# Side-chain changes in a minibinder against SOSS complex subunit B2

Target, SOSS complex subunit B2: MNGVNDPPLFIKDIKPGLKNLNVVFIVLEIGRVTKTKDGHEVRSCKVADKTGSITISVWDEIGSLIQPGDIIRLTRGYASMWKGCLTLYTGRGGELQKIGEFCMVYSEVPNFSEPNPDYRGQQNKG

Starting minibinder, 66 residues: SLLNKNANGLRITPYGERIMDRAWIREFREHLAAGEGSAEHTRQAIRDFEEWLRFAEEEIRELEAQ

Folding the sequences together gives this model.
Amino acid sequence: MNGVNDPPLFIKDIKPGLKNLNVVFIVLEIGRVTKTKDGHEVRSCKVADKTGSITISVWDEIGSLIQPGDIIRLTRGYASMWKGCLTLYTGRGGELQKIGEFCMVYSEVPNFSEPNPDYRGQQNKG
Amino acid sequence: SLLNKNANGLRITPYGERIMDRAWIREFREHLAAGEGSAEHTRQAIRDFEEWLRFAEEEIRELEAQ
């Protein structure tokens, strides 16, 4: 039984392709709603911990239930590149749990979701 | 019901996950076709969401068979 290896990962250590992420962050911004091709609503939110900031994409219903200042534990998270930007998602069985509000040390920089030249569209030229 | 909500947290149900995974697979496939971003990372995301969609669909079948 290897359950003792579940400490939260810092945002700076998140890499594309990582699964089952356990991350604690404070919500800084709730972005605008966008729609998928099939009409479902998604919201990009800026979140941070003491090591930096990152974007998480959440379903609109989830985004409407969280607020700037909320401190949230994400469990079973997933990280991937989206349009050249590192982005968090909920993965299989993922959960967002509010654990506090307002009183967390955070840094907005570095923003780990800033476009990375190695991942922007020019990389698809084969 | 697409979400389970309680005082402590939000967890997506298998029904919500099926919808979400289908939507993300479509979005990432369009992203790949448009040549935006890293093709390698985009294909990996598609495979991951496809795997999770398969699990959600099986879970739904089990729930509806009860």
């Amino acid at each position: 039984m290897n359950g003792v290896n579940d400490p939260p990962l810092f945002i700076k250590d998140i890499k594309p392709g990582l699964k089952n992420l356990n991350v604690v962050f404070i919500v800084l911004e709730i972005g605008r709603v966008t729609k998928t091709k099939d009409g479902h609503e998604v919201r990009s939110c800026k979140v941070a911990d003491k090591t930096g900031s990152i974007t998480i994409s959440v379903w609109d219903e989830i985004g409407s239930l969280i607020q700037p200042g909320d401190i949230i534990r994400l469990t079973r998270g997933y990280a991937s590149m989206w349009k050249g930007c590192l982005t968090l998602y909920t993965g299989r069985g993922g959960e967002l749990q509010k654990i506090g509000e307002f009183c967390m040390v955070y840094s907005e920089v570095p923003n780990f979701s800033e476009p990375n030249p190695d991942y922007r569209g020019q990389q698809n030229k084969g | 019901s697409l979400l389970n909500k309680n005082a402590n947290g939000l967890r997506i149900t298998p029904y919500g996950e099926r919808i979400m995974d289908r939507a993300w697979i479509r979005e990432f496939r369009e992203h790949l076709a448009a040549g935006e971003g890293s093709a390698e990372h985009t294909r990996q995301a598609i495979r991951d969401f496809e795997e999770w969609l398969r699990f959600a669909e099986e879970e739904i079948r089990e729930l509806e068979a009860q």

The site centers on the target's aromatic residues W59, Y78, W82 and Y89, bordered by its basic residues K19, K37, K83 and R92. Two binder helices cover this surface, while two short binder strands lie by target I62 and L65, one pairing with the backbone of target L96. All structures are modeled, so every effect on binding is a prediction rather than a measurement.

Each mutant is made from the best design so far and compared with it. Residues belong to the binder unless identified as the target's.

## 1. F28I

Predicted binding goes down sharply with F28I. In the first helix, F28 rests against target W82 and Y89, whereas the mutant has no reliable placement on the target. A shorter, branched side chain probably cannot replace the flat ring between these aromatics.

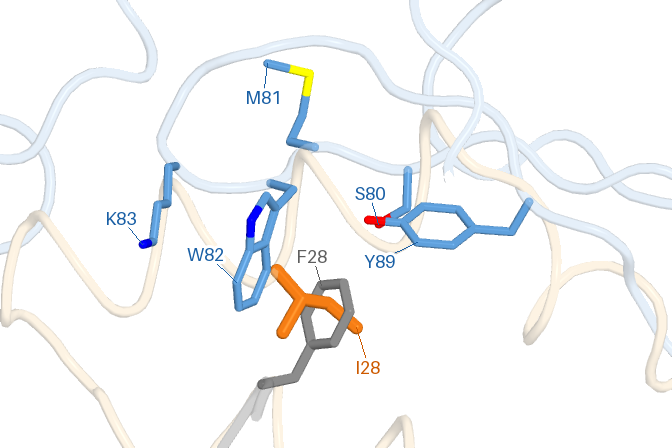
F28I overlaid on the earlier pose near target W82 and Y89, with the old side chain gray, the new one orange and target residues blue. Each close-up shows one of several predicted models, with close polar atoms joined by dashes; some don't hold up in repeat predictions, and the text doesn't count them.

## 2. H31A

With H31A, the modeled complex seems more tightly bound, and the mutation is carried forward. Alanine keeps the first helix's contacts with target W82 and K83 but gives up histidine's hydrogen bond to the target K83 backbone. Loop residue E36 gains a salt bridge with that lysine, perhaps because the smaller side chain lets the two charges approach.

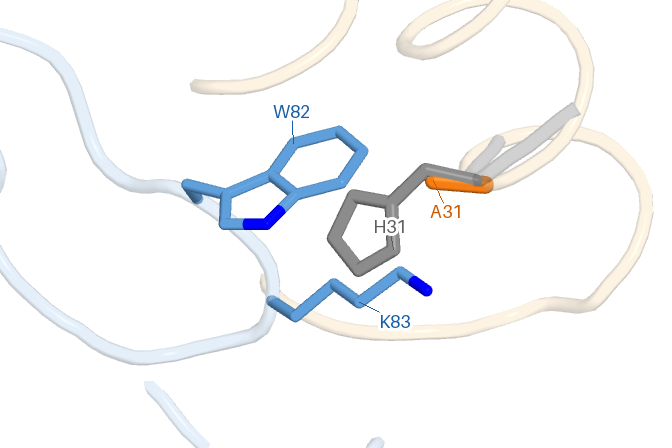
H31A beside target W82 and K83.

## 3. F28H/F55E

With F28H/F55E in place, the binder is predicted to roughly match the best design so far, and the pair is not kept. H28 retains target W82 but loses target Y89. In the second helix, E55 lies against target R92 as phenylalanine does and adds a salt bridge; E17 also gains one to that arginine. A loss and a gain may be canceling.

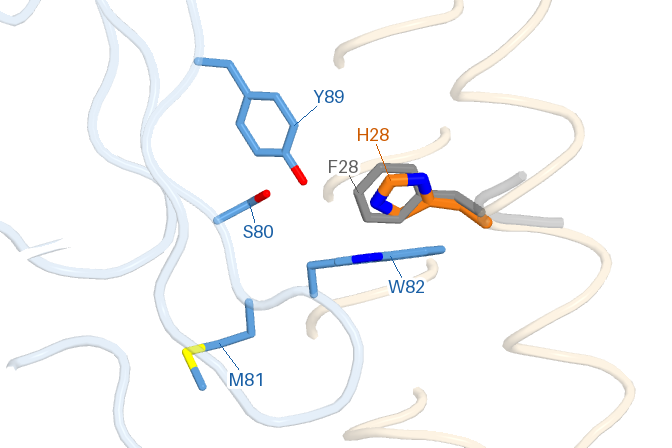
F28H with target S80, M81, W82 and Y89.

## 4. L10M/F28V

Taken as a pair, L10M/F28V appears to disfavor predicted binding strongly. L10, on the second strand, contacts target I62 and L65, and F28 contacts target W82 and Y89; the mutant adopts no dependable binding mode. The resemblance to F28I makes valine the likelier cause, although the two mutations are not separated here.

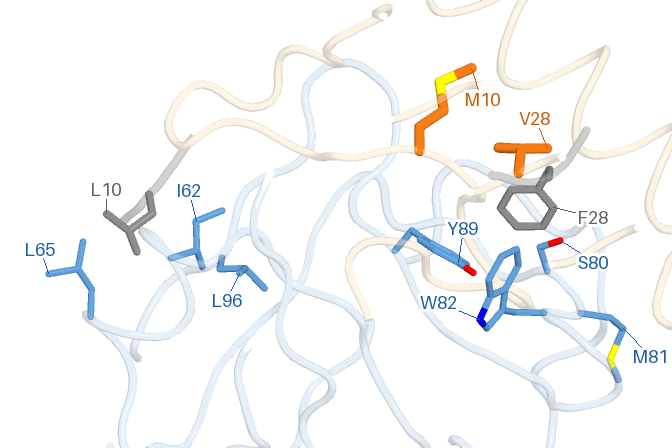
L10M/F28V overlaid on the earlier pose near target I62, L65, W82, Y89 and L96.

## 5. W24L

Predicted binding stays about level with W24L, which is not kept. In the first helix, tryptophan touches target V42, S57 and Y89, while leucine touches target W59 and Y89. Elsewhere, R26 loses target K37 and F49 loses target Y89. The position seems to accept a smaller hydrophobic side chain with somewhat different neighbors.

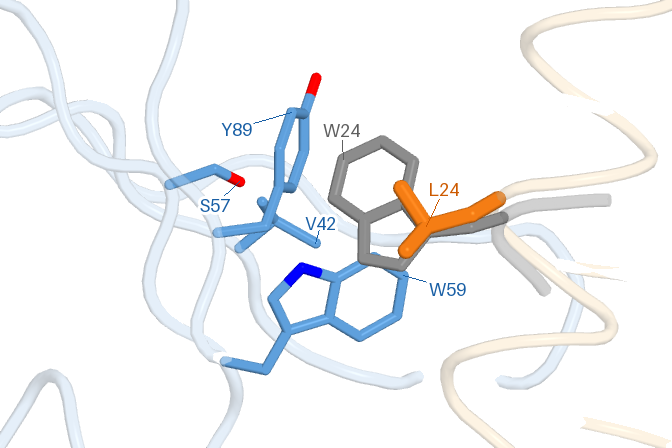
W24L among target V42, S57, W59 and Y89.

## 6. E27L/A31W

With E27L/A31W, the modeled complex seems far more loosely bound. E27 sits against target T36 and W82 and hydrogen-bonds to the target K37 backbone, with A31 one turn along against target W82 and K83. The mutant's placement is uncertain. Leucine cannot make that hydrogen bond and tryptophan may crowd its neighbors, so either could be responsible.

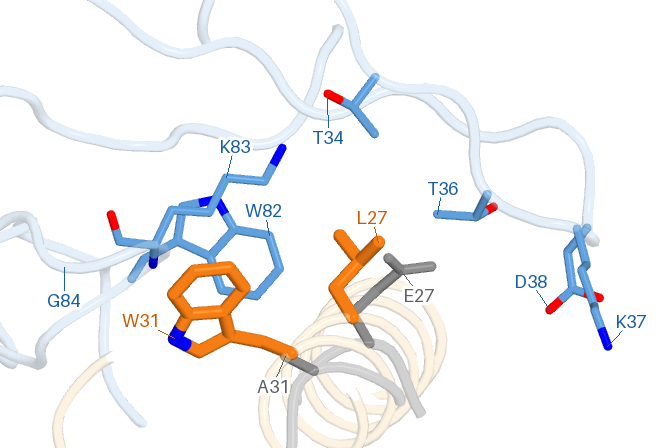
E27L/A31W near target T36, K37, W82 and K83.

## 7. F49D

With F49D in place, the binder is predicted to fall far below the best design so far. F49 extends from the second helix onto target Y78 and Y89, and no convincing complex emerges with aspartate. A short, charged group is probably costly to bury against these rings and covers little of them.

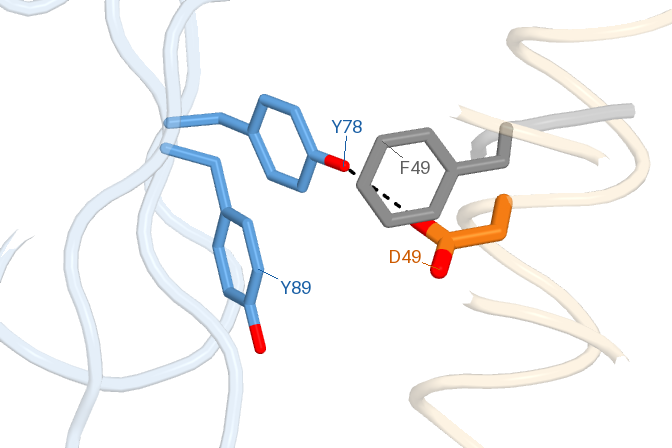
F49D beside target Y78 and Y89.

## 8. E36R/E51M

Together, E36R and E51M appear highly unfavorable for predicted binding. E36 forms the salt bridge with target K83, while E51 only grazes target K19; the mutant's contacts cannot be assigned. Reversing the charge beside a lysine is a plausible cause, though E51M may contribute.

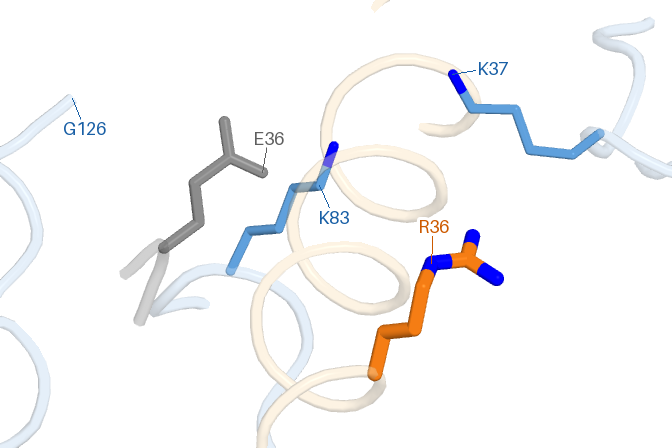
E36R overlaid on the earlier pose near target K37, K83 and G126.

## 9. A45K

Computed binding drops steeply with A45K. In the second helix, A45 lies just within reach of target Y78 and S80, and the lysine mutant finds no well-defined position. Alanine's sparse contacts may conceal a tight space that cannot hold a long, charged side chain.

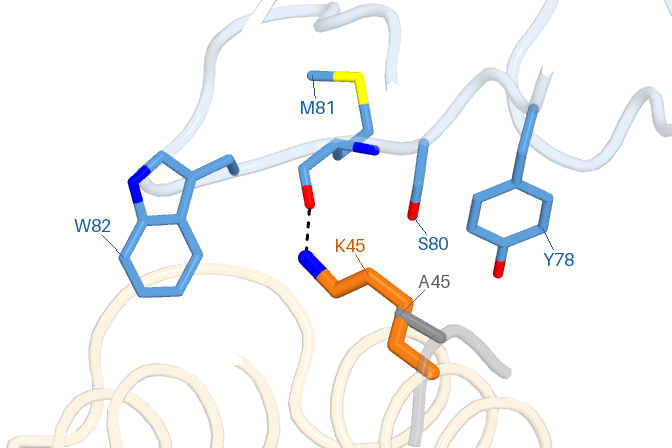
A45K near target Y78, S80, M81 and W82.

## 10. F49L

With F49L, the complex is expected to be much more loosely bound. Phenylalanine's contacts with target Y78 and Y89 give way to an unresolved interface. Since leucine is also nonpolar, hydrophobicity alone seems insufficient, and the ring's shape or reach probably matters.

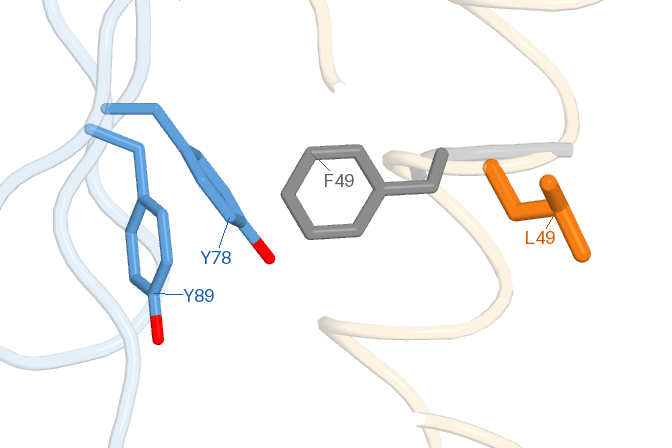
F49L overlaid on the earlier pose beside target Y78 and Y89.

## 11. E27V/S38Q

With E27V/S38Q in place, the binder is predicted to underperform the best design so far by a wide margin. E27 engages target T36, K37 and W82, and loop residue S38 lightly brushes target Y119 and Q122. The mutant cannot be placed reliably. Losing glutamate's hydrogen bond would fit both this result and mutant 6, but neither isolates position 27.

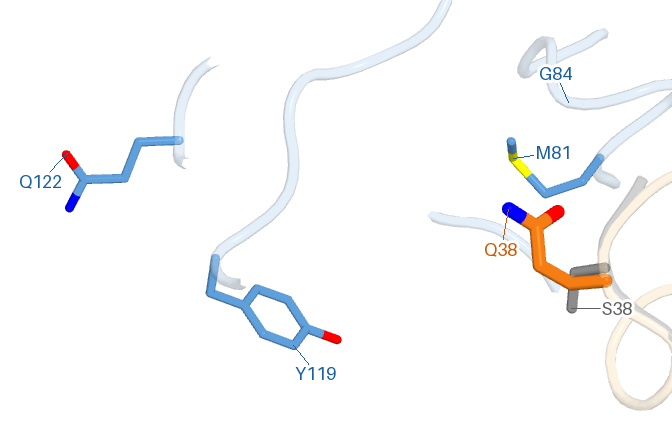
S38Q near target M81, G84, Y119 and Q122.

## 12. W24L/F55E

Taken together, W24L and F55E appear to favor predicted binding, and both are carried forward. L24 again trades target V42 and S57 for target W59, E55 adds a salt bridge to target R92, and I12 gains a backbone hydrogen bond with target G94. Because W24L alone is about neutral, the gain points to F55E, at least alongside L24. Charge pairing likely suits the arginine better than a phenyl ring does.

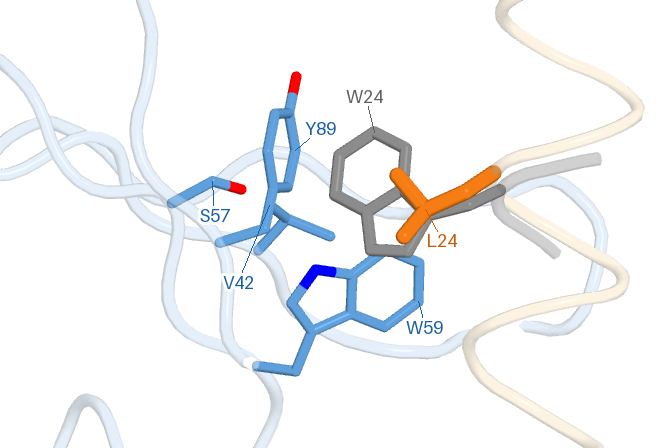
W24L with target V42, S57, W59 and Y89.

## 13. F28H

Predicted binding goes down with F28H. Histidine keeps target W82 but loses target Y89, which also slips away from F49. The smaller, more polar ring seems only a partial substitute for phenylalanine. This supports the reading that F55E offsets a cost of F28H in mutant 3.

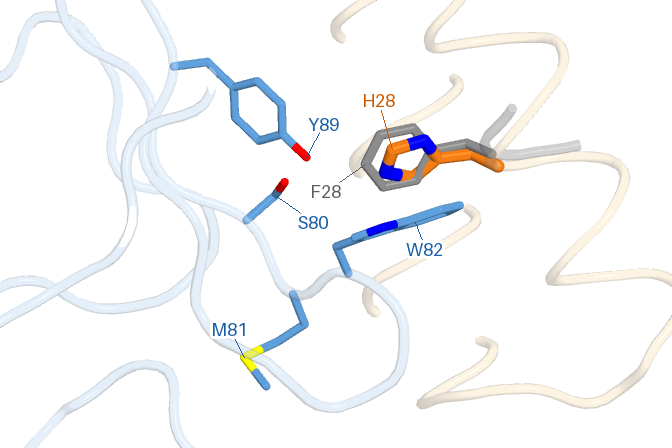
F28H beside target S80, M81, W82 and Y89.

## 14. L32R/E51F

With L32R/E51F, the modeled complex seems far more loosely bound. L32 has no persistent target contact and E51 only skims target K19, yet the mutant yields no trustworthy arrangement. The contacts do not explain this result. Mutant 8 also replaces E51, but likewise alongside a second mutation.

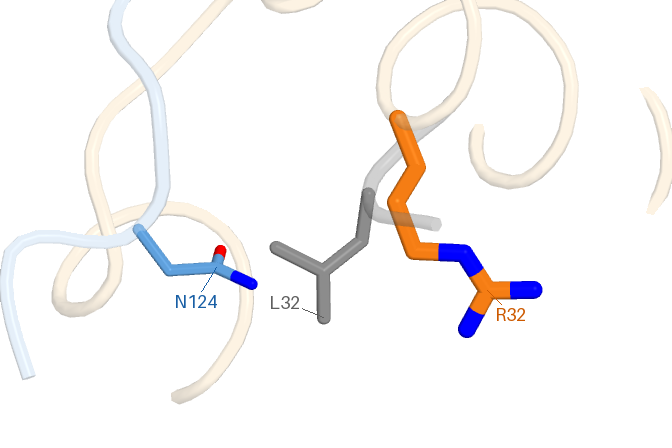
L32R overlaid on the earlier pose near target N124.

## 15. F28V

With F28V in place, the binder is predicted to trail far behind the best design so far. Without the ring against target W82 and Y89, its position becomes uncertain, as with isoleucine. Valine alone could therefore account for mutant 4, leaving the effect of L10M unknown.

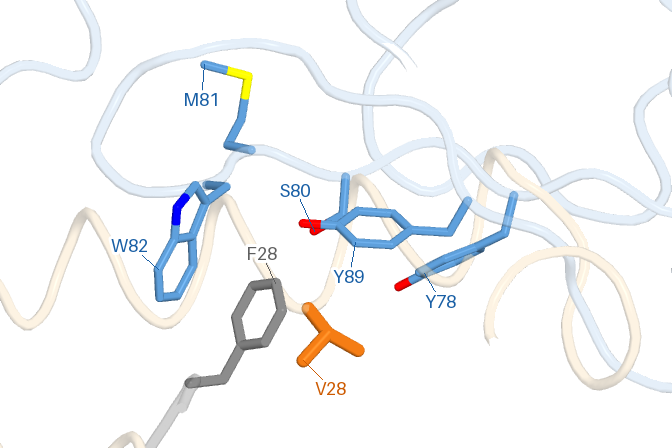
F28V overlaid on the earlier pose near target Y78, W82 and Y89.

## 16. I12M

Taken on its own, I12M appears to favor predicted binding and is carried forward. On the second strand, I12 makes a backbone hydrogen bond with target G94, whereas M12 has only glancing contacts with target I62, T90 and G94. R11 and E17 gain contacts with target G93, and L10 loses target I62. Flexible methionine may let the strand settle differently, but its own contacts do not explain the gain.

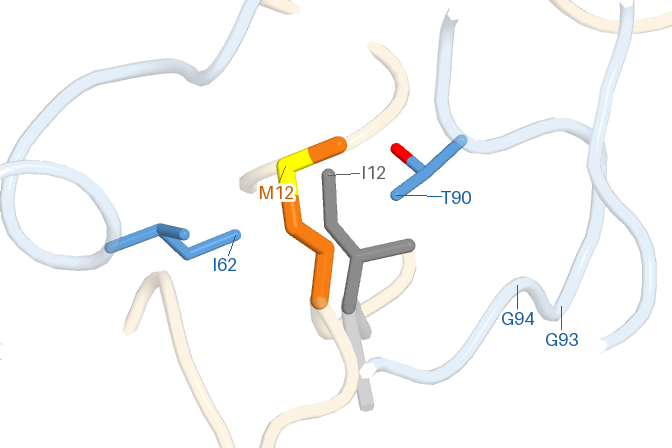
I12M among target I62, T90, G93 and G94.

## 17. F49I

Expected binding goes down with F49I. Phenylalanine reaches target Y78 and Y89, but isoleucine holds no lasting target contact, and R11 loses its salt bridge with target E95. The penalty is milder than for aspartate or leucine, on a different background, yet again suggests that the ring is needed.

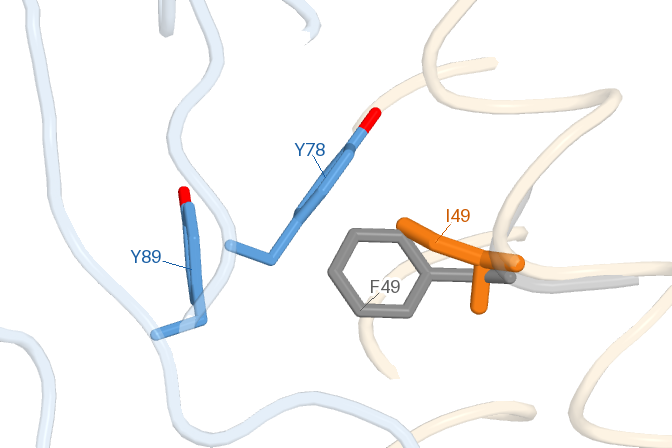
F49I beside target Y78 and Y89.

## 18. F28A/E36Q

With F28A/E36Q, the computed complex seems much more loosely bound. A28 loses target Y89 and scarcely reaches target W82, while neutral Q36 gives up the salt bridge with target K83. Farther away, K5 loses target E61 and L65. Both aromatic packing and a charge pair are removed, and their shares of the loss cannot be separated.

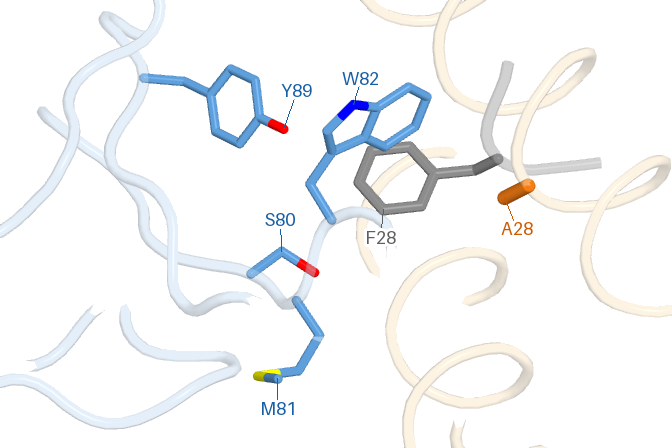
F28A with target S80, M81, W82 and Y89.

## 19. M20Y/L24I

With M20Y/L24I in place, the binder is predicted to outperform the best design so far, and both mutations are kept. In the first helix, Y20 preserves methionine's contact with target W59 and adds hydrogen bonds to the backbone and side chain of target T90. I24, like leucine, touches target W59 and Y89, and M12 now rests on target I62. Tyrosine's hydroxyl offers a plausible explanation, although neither mutation is tested alone.

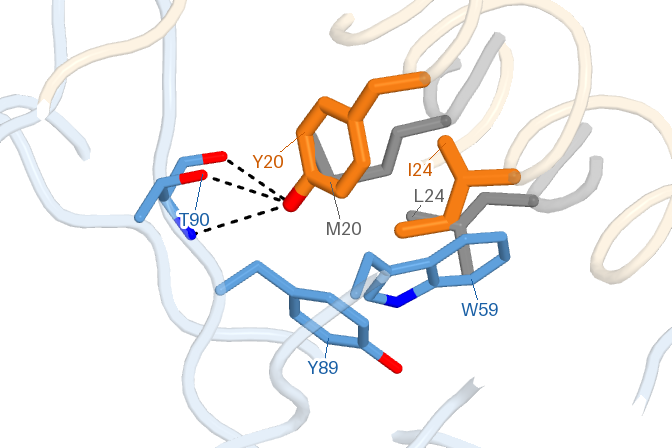
M20Y/L24I near target W59, Y89 and T90.

## The resulting design

The best design overall carries I12M/M20Y/W24I/H31A/F55E relative to the start and is predicted to bind far better, with a confidently modeled interface.

Final sequence: SLLNKNANGLRMTPYGERIYDRAIIREFREALAAGEGSAEHTRQAIRDFEEWLREAEEEIRELEAQ

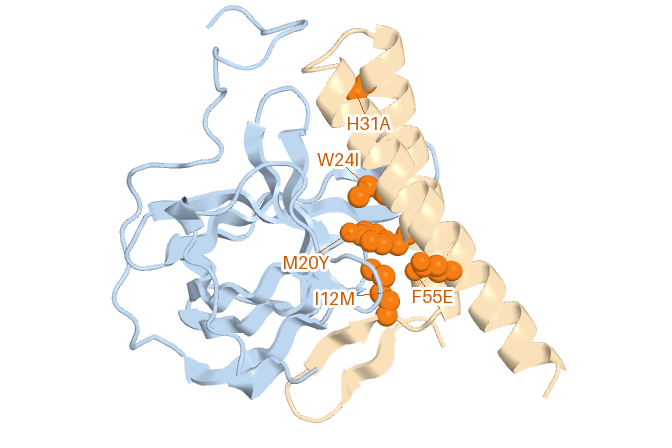
The whole final complex, with the target pale blue, the binder pale orange and side chains that differ from the start as orange spheres.

## What this target wants from a binder

The predictions favor phenylalanine at positions 28 and 49, where the rings share target Y89 and meet target W82 and Y78, respectively. Every single substitution tried at either position lowers predicted binding, even the hydrophobic ones. Position 24 is more permissive, accepting tryptophan, leucine or isoleucine. The favored combination pairs I24 with Y20, which covers target W59 and hydrogen-bonds to target T90. On the second strand, methionine is preferred to isoleucine at position 12.

Around this core, the predictions favor acidic side chains facing the target's basic rim. The clearest case is E55 against target R92. E36 against target K83 and E27 near target T36 and W82 also appear worth keeping, although they are changed only in double mutants. H41, D48 and W52 contact the target in both the starting and final designs, but their preferences are untested.

Alanine is favored over histidine at position 31 and over lysine at position 45, where space seems limited. The models argue against bulky side chains at those two positions, against removing or reversing the acidic charges at the rim, and most consistently against replacing either central phenylalanine.